# An antibody Fv against a winged helix-turn-helix protein

Our starting design is an antibody Fv, modelled against a winged helix-turn-helix domain-containing protein from Aureimonas. The target sequence may be just one domain of that protein.

Target: MAERAQDKLFLDDKEIAARLGVRAAMFPSIAQVLEKDGFPRRDPLFEDKRYWPACRSYLDRRQGVRQDDDGALPLNPDGKENWS

Starting design: VH: QVQLVESGGGVVRPGRSLRLSCAASGFTFSSSEMNWVRQAPGKGLEWVAYIDSDGSDKYYRDSVKGRFTISRDDSKNTLYLQMNSLRTEDTAVYYCARDKGFRIYGGIIITTIAVWGLGTTVTVSS VL: DIVMTQSPLSLSVTPGEPASISCRSSQSFVFFFGMSLVDWYLQKPGHSPQLLIYLVSNQFSGVPDRFSGSGSGTEYTLKISRVEAEDVGVYYCMQQTYNSDTFGQGTKLEIK

Predicted complex (target, then binder):
């Protein structure tokens, strides 16, 4: 019951803006900048929503968050590593 | 010329209702986010409510949630504030306010309150 | 809720001298791309507020160059390099979040 919003895989741009702490009025220009760098695009088959796990992964990579399941620290913690 | 002219203020007893209107001209109203901001006599500014350009997102200060409703009629270029269950602490001048977009670094557009109306006075007293 | 605390609440300045007004936010929120959505407004006596500075340091159209803004984190400052008689009024900072706006309590500027 309480987990339905957390389990939702496709979010519209208003929902994404809210998770980013940005008003919906500002998100279109932000999204255009991010899409040029690989931010997931809207998917017409899913009501022009974006796949949130991919959006989250993109943002985690920009912030240097490692997605390694073994819990290991990033290999070159000085910020020069490529994500894999 | 961009203009915002509020009306509908008055003197009412606690528990009563008022509806404020804001007539907008000189800009594309349907593309603009709008706000109500109030100012109690001798006091500072206090944001009240926000509505986005298509009317689907509305935000309120906590003290007015459930009592006040912001709305818009784009065919009349008019913003509204329905104020129910008025309290003495709602006594203030109410300003209609329009957001503007500003292009900044990287082509990002931020929006914030940039244009203010003349204000209309609401007095709630027993 | 965010609380914006201004200092000083009242300021008396000799014409031609500088003025500085500070604003402290109860929470440091870095928004998208590291931006802080903090603005400054002036309300002249008997008038509606007017925007001076948006996004910490950007002058709104028509605002004289003597007004400047700076800050980051929880601390923001409005400076007037040389105060003029037309600058009298009450100055407000304001911080925006995605679902609310919060004004400081105001700083009254007067001429000595």
């Amino acid at each position: 019951m309480a987990e339905r919003a957390q389990d939702k895989l496709f979010l519209d741009d208003k929902e994404i803006a809210a998770r980013l702490g940005v008003r919906a009025a500002m998100f279109p220009s932000i999204a255009q900048v991010l899409e040029k760098d690989g931010f997931p695009r809207r998917d017409p088959l899913f009501e022009d929503k974006r796949y949130w796990p991919a959006c989250r992964s993109y943002l985690d990579r920009r912030q240097g968050v490692r997605q390694d399941d073994d819990g290991a620290l990033p290999l070159n913690p000085d910020g020069k590593e490529n994500w894999s | 010329q961009v203009q915002l002219v509020e009306s509908g203020g008055g003197v009412v007893r606690p528990g009563r209702s008022l509806r404020l209107s804001c007539a907008a001209s000189g800009f594309t109203f349907s593309s603009s986010e709008m706000n109500w901001v109030r100012q109690a006599p001798g006091k500072g500014l206090e944001w009240v409510a926000y509505i986005d350009s298509d009317g689907s997102d509305k935000y309120y200060r906590d003290s007015v949630k459930g009592r006040f409703t912001i709305s818009r009629d784009d065919s009349k270029n008019t913003l509204y504030l329905q104020m129910n269950s008025l309290r003495t602490e709602d006594t203030a001048v109410y300003y209609c306010a329009r957001d503007k977009g500003f292009r900044i670094y990287g082509g990002i557009i931020i929006t914030t309150i940039a244009v203010w109306g003349l204000g209309t006075t609401v007095t709630v007293s027993s | 809720d965010i609380v914006m605390t201004q200092s000083p609440l009242s300021l008396s300045v000799t014409p031609g001298e500088p003025a500085s007004i500070s604003c402290r936010s109860s929470q440091s929120f870095v928004f998208f791309f590291g931006m802080s959505l903090v603005d400054w407004y002036l309300q002249k006596p008997g008038h509606s507020p007017q925007l001076l500075i948006y996004l910490v340091s950007n002058q709104f159209s028509g605002v004289p160059d003597r007004f400047s803004g700076s800050g980051s984190g929880t601390e923001y400052t409005l400076k007037i390099s040389r105060v003029e008689a037309e600058d009298v009024g009450v100055y407000y900072c304001m911080q925006q979040t995605y679902n609310s706006d919060t004004f400081g309590q105001g700083t009254k500027l007067e001429i000595k």

All structures and effects on binding here are computed predictions, presumably reasonable but not measured. Numbering runs sequentially along each chain. Binder residues carry a VH or VL label, and all others belong to the target.

CDR-L3 gathers around target Arg23, offering backbone hydrogen bonds and a salt bridge from VL Asp101. CDR-H2 meets Lys14 with VH Asp52, VH Ser56 and VH Asp57. CDR-L1 and CDR-H3 share a hydrophobic patch made of Leu20, Val22, Met26, Ile30 and Leu34.

## CDR-H3 and the VL loops around the hydrophobic patch

Problem: Following VH G106N, how does the mutant compare with the starting design?

Solution: It is predicted to bind better. The glycine in CDR-H3 only grazes target Val33, whereas asparagine rests against it, and VL Phe33 now reaches that valine too. Having a side chain here probably helps cover the helix surface. This mutant becomes the current lead.

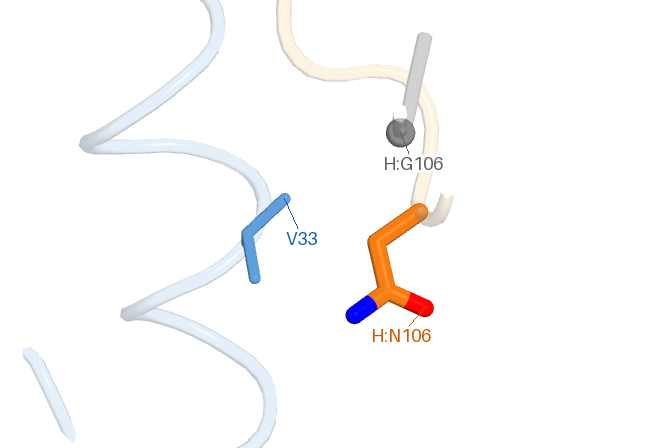
VH G106N beside target Val33, with the old residue gray, the new one orange and the target blue. The close-ups each come from a single predicted structure, whose polar contacts are dashed; the text counts only contacts that most of the models share.

Problem: What is the effect of VH I108F/VL F32Y on binding?

Solution: Negative, by prediction. VH Phe108 adds Ile30 to the isoleucine's contact with Val33, while VL Tyr32 keeps Val22 but trades Ile30 for Leu20. The binder shifts, and VL Phe33 leaves Val33. This pair alone cannot tell us which swap is responsible.

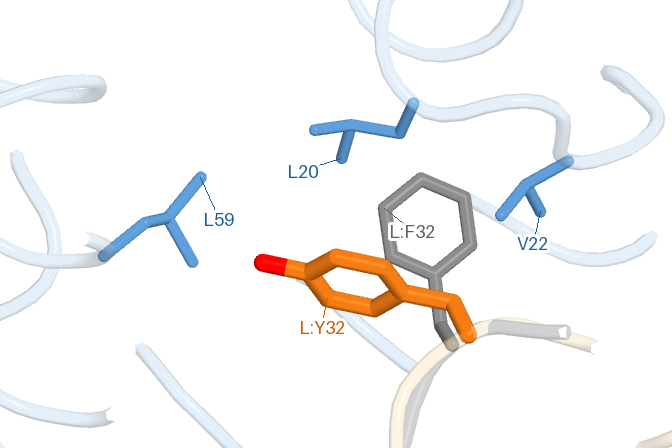
VL F32Y with target Leu20, Val22 and Leu59, the old binder overlaid on the new pose.

Problem: How does predicted affinity change with VL F32Y alone?

Solution: It falls. Tyrosine touches Val22 and Ile30 just as phenylalanine does, but again the binder moves and VL Phe33 loses Val33. In this version of CDR-L1, the added hydroxyl may sit awkwardly among nonpolar side chains.

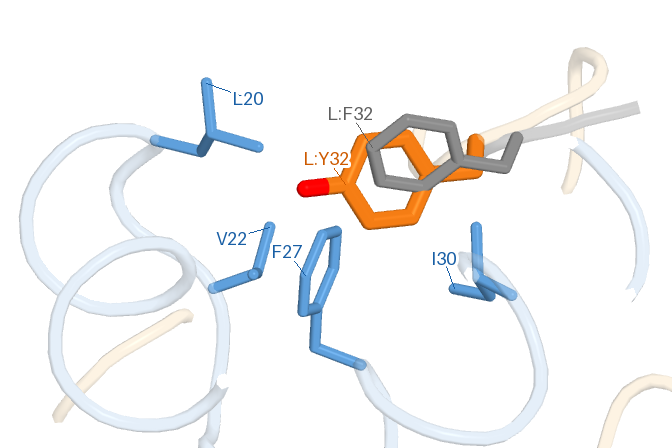
VL F32Y among target Leu20, Val22, Phe27 and Ile30.

Problem: Following VL F32Y/Y98T, how does the mutant compare with the current lead?

Solution: It is predicted to bind far worse. In the lead, VL Phe32 covers Val22 and Ile30, and VL Tyr98 of CDR-L3 lies over Gly21 and Val22. The mutant cannot be placed reliably, so its contacts are unknown. Replacing a broad ring with a short threonine plausibly adds to the cost of VL F32Y.

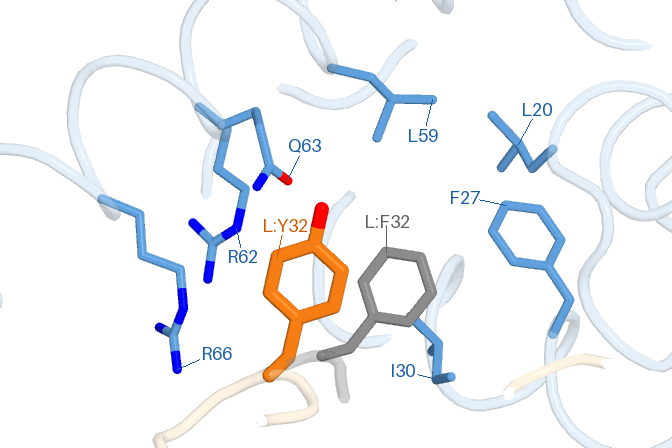
VL F32Y overlaid on the earlier design's pose, near target Leu20, Ile30, Leu59 and Arg62.

Problem: What is the effect of VL F32I?

Solution: Neutral, as modelled, so the lead stands. Isoleucine gives up Val22 but keeps Ile30. A nonpolar side chain without a ring seems sufficient in this arrangement.

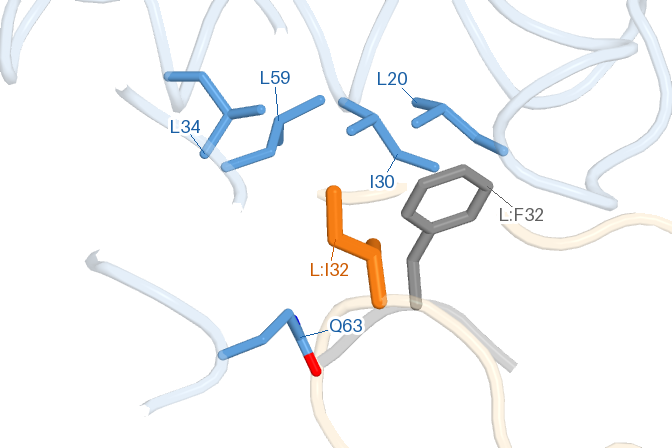
VL F32I near target Leu20, Ile30 and Leu34, the old binder overlaid on the new pose.

Problem: What happens to predicted affinity with VH I108F/VL Q96G?

Solution: It falls sharply. VH Phe108 again spans Ile30 as well as Val33. In CDR-L3, however, the glutamine presses against Arg23 and hydrogen-bonds to it, while glycine makes no lasting contact. VH Tyr50 also loses Arg23. Weakened support for this arginine is the likely cause, although the swaps are not separated.

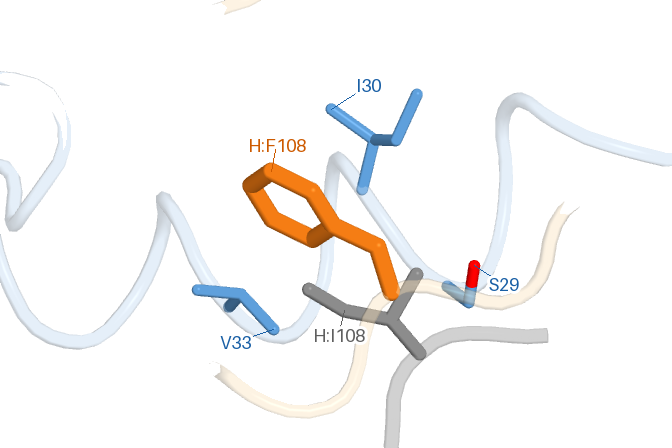
VH I108F beside target Ser29, Ile30 and Val33.

Problem: Following VL F31N/F32Y, how does binding compare with the current lead's?

Solution: It is predicted to be better, and both swaps are carried forward. VL Phe31 lies on Val22, Met26 and Ile30, whereas asparagine sits by Gly21 and Val22. VL Tyr32 leaves the phenylalanine's site on Val22 and Ile30 for Leu20, Leu59 and Gln63. It hydrogen-bonds to the backbone of Leu59, while its own backbone bonds to Gln63 and to the backbone of Leu20.

Elsewhere, VL Phe33 exchanges Val33 for Leu20 and Val22. Lys14 loses salt bridges to VH Asp52 and VH Asp54 but gains packing from VH Asp57. Since VL F32Y alone is unfavorable, its neighbor makes the difference: the smaller asparagine may let the loop settle where tyrosine's hydroxyl finds a partner.

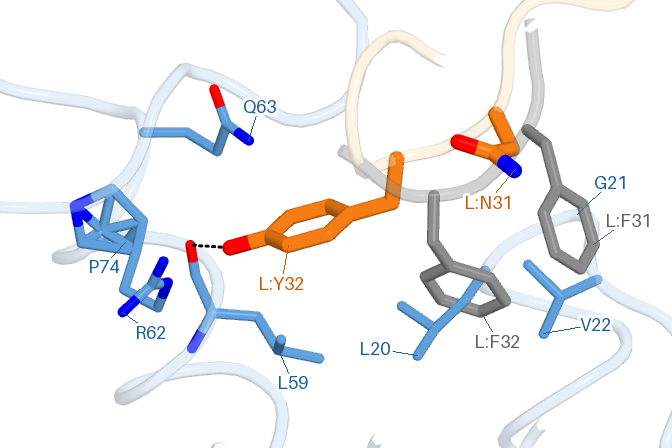
VL F31N/F32Y with target Leu20, Gly21, Val22, Leu59 and Gln63, the old binder overlaid on the new pose.

## The loops facing target Arg23 and Lys14

Problem: What is the effect of VL T97Q/N99R?

Solution: Strongly negative, by prediction. VL Gln97 keeps the threonine's backbone bond to Arg23, and VL Arg99, like the asparagine, hardly meets it. The binder shifts and VL Ser100 loses its bond to Arg23, although VH Ile108 gains Val33 and VL Tyr98 gains packing on Gly21 and Arg23. A positive charge near the target's arginine, or a distorted loop, could be responsible.

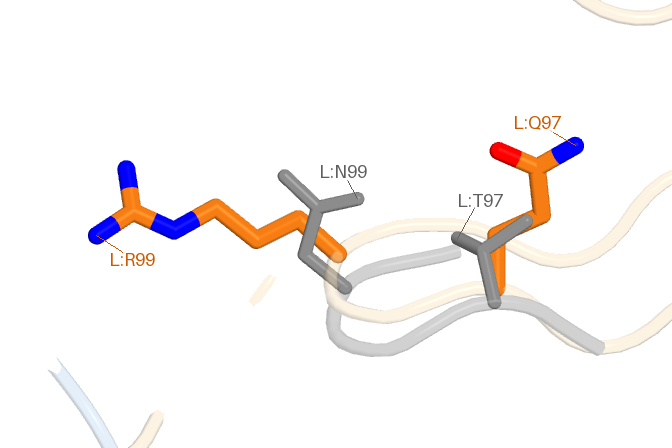
VL T97Q/N99R, the old binder overlaid on the new pose, with no target residue close enough to draw.

Problem: How does predicted affinity respond to VH S56D?

Solution: It holds steady, and the swap is not kept. Aspartate could in principle pair with Lys14, but like the serine it only brushes it. VL Leu37 loses Met26 without evident cost.

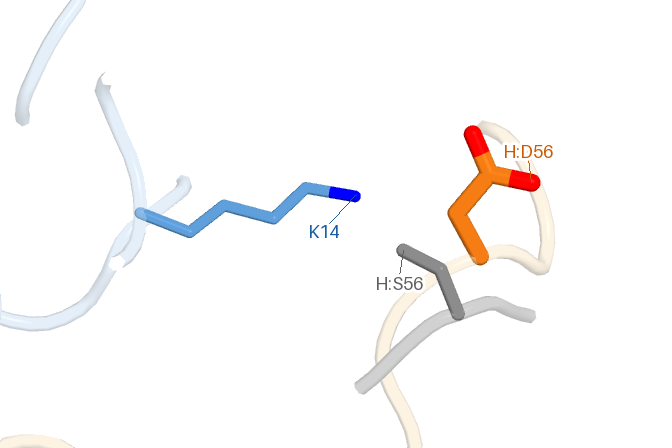
VH S56D beside target Lys14.

## CDR-H3 along the target helix

Problem: Following VH I110L, how does the mutant compare with the current lead?

Solution: It is expected to bind worse. Both isomers contact Met26, but with leucine the binder moves. VL Phe33 loses Leu20 and Val22, and VL Leu37 loses Met26, while VL Tyr98 gains Gly21. Isoleucine's branching near the backbone may help keep VH and VL seated on the patch together.

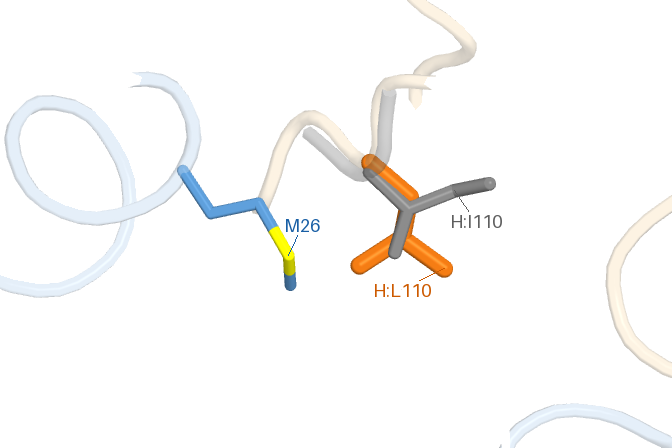
VH I110L with target Met26, the old binder overlaid on the new pose.

Problem: What does VH I108F/T111L do to binding?

Solution: The predicted effect is positive, making this the current lead. VH Phe108 covers Ile30 and Val33, where the preceding lead's isoleucine reaches only Ile30. VH Leu111 settles onto Ala25 and Met26, which threonine scarcely touches, and VL Tyr32 gains Arg62. Fuller hydrophobic coverage of the helix probably explains the gain, but neither swap can take sole credit.

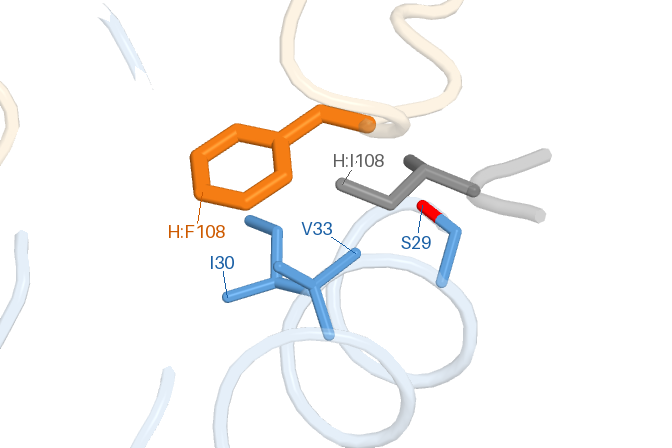
VH I108F against target Ser29, Ile30 and Val33.

Problem: How does predicted affinity change with VH E33I/F108I?

Solution: It falls. In CDR-H1, glutamate rests on Ala25, which the shorter isoleucine hardly reaches. VH Ile108 keeps Ile30 but gives up Val33. The pose changes, and VL Tyr98 loses its backbone bond to Arg23. Either swap could contribute.

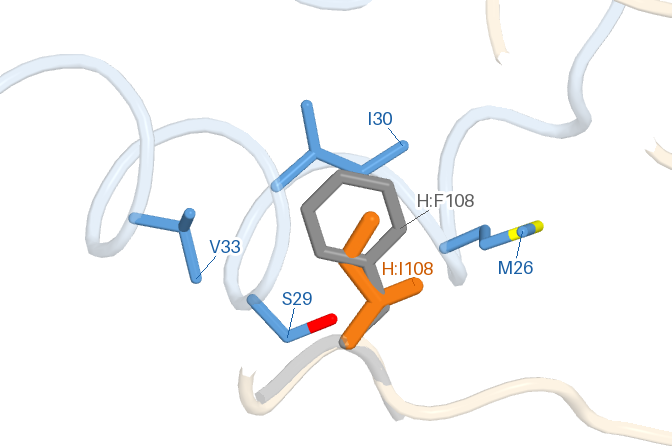
VH F108I with target Met26, Ser29, Ile30 and Val33.

Problem: Following VH F108L, how does the mutant compare with the current lead?

Solution: It is predicted to bind worse. Leucine still contacts Ile30 and Val33, yet VL Tyr32 loses Arg62, VL Phe33 loses Leu34 and VL Leu37 loses Met26. The larger ring may help brace the neighboring VL contacts.

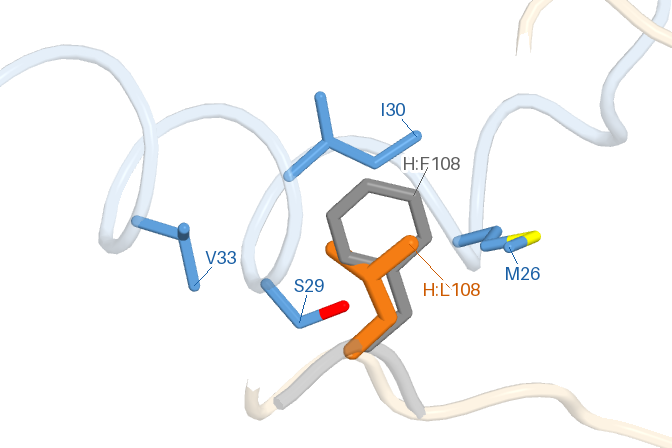
VH F108L with target Met26, Ser29, Ile30 and Val33.

## CDR-L1 and the polar loops

Problem: What is the effect of VL G34E/N99Y?

Solution: Neutral, as computed, so neither swap is kept. Neither glycine nor glutamate at VL 34 holds on to the target, and VL Tyr99 skims Arg23 much as asparagine does. VL Tyr98 gains packing on Arg23 without clear benefit. Both swapped positions appear peripheral.

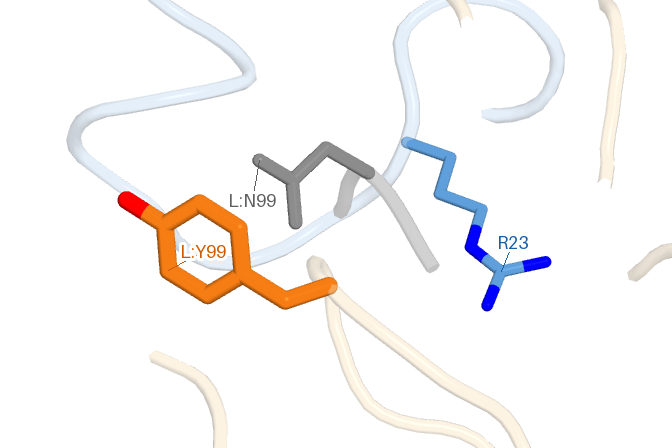
VL N99Y beside target Arg23.

Problem: What happens to predicted affinity with VL F33W/S100Y?

Solution: It falls steeply. Tryptophan keeps the phenylalanine's contacts with Leu20, Val22 and Ile30 but misses Leu34 and Arg62. VL Tyr32 also loses Arg62, while VL Phe29 gains Gly21. VL Tyr100 retains the serine's backbone bond to Arg23. The bulkier indole may fit poorly, though the tyrosine could share the blame.

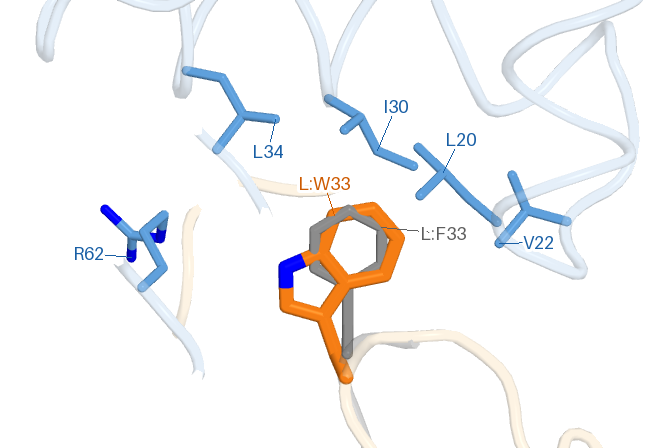
VL F33W among target Leu20, Val22, Ile30, Leu34 and Arg62.

Problem: Following VH D57W/VL F33W, how does the mutant compare with the current lead?

Solution: It is predicted to bind far worse, and no dependable pose emerges. The VH swap removes an aspartate that lies against Lys14 and forms a salt bridge with it. The VL swap again enlarges the ring nestled in the hydrophobic patch. Lost charge pairing and crowding are both plausible, but we cannot separate them.

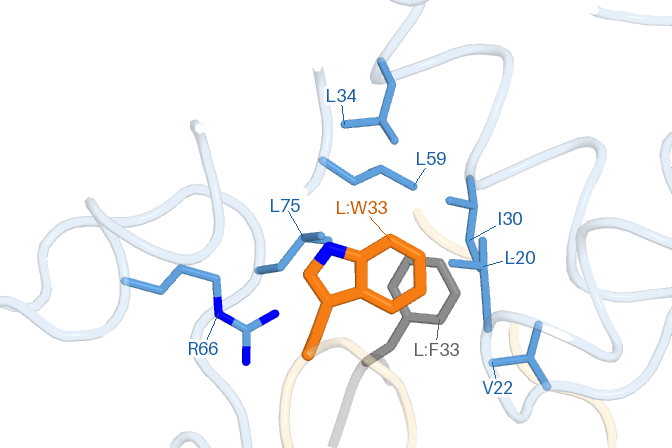
VL F33W with target Leu20, Val22, Ile30, Leu34 and Leu59.

## The interface as a whole

The best design carries VH G106N/I108F/T111L and VL F31N/F32Y, and it is predicted to bind far better than the start.

Final design: VH: QVQLVESGGGVVRPGRSLRLSCAASGFTFSSSEMNWVRQAPGKGLEWVAYIDSDGSDKYYRDSVKGRFTISRDDSKNTLYLQMNSLRTEDTAVYYCARDKGFRIYNGFIILTIAVWGLGTTVTVSS VL: DIVMTQSPLSLSVTPGEPASISCRSSQSFVNYFGMSLVDWYLQKPGHSPQLLIYLVSNQFSGVPDRFSGSGSGTEYTLKISRVEAEDVGVYYCMQQTYNSDTFGQGTKLEIK

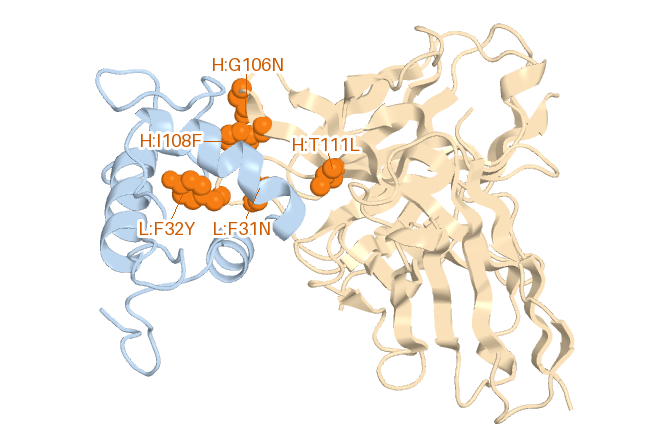
The final complex, with the target pale blue, the binder pale orange and the changed side chains as orange spheres.

What does this target want? Along the helix from Ala25 to Val33, the predictions favor well-fitted hydrophobic side chains: VH Phe108 together with VH Leu111, and isoleucine at VH 110. They also prefer asparagine to glycine at VH 106.

In CDR-L1, they favor VL Phe33 on the hydrophobic patch and VL Tyr32 reaching toward Leu59 and Gln63, provided VL Asn31 accompanies it. The favored design also keeps Arg23 enclosed by the CDR-L3 backbone, VL Gln96, VL Asp101 and VH Tyr50, with VL Tyr98 alongside and the acidic VH Asp57 paired with Lys14.

The predictions disfavor leucine at VH 108 or VH 110, and VL Tyr32 next to VL Phe31. On the weaker evidence of paired swaps, they also argue against shrinking VL Gln96 or VL Tyr98, putting arginine at VL 99, and placing tryptophan at VL 33 or VH 57.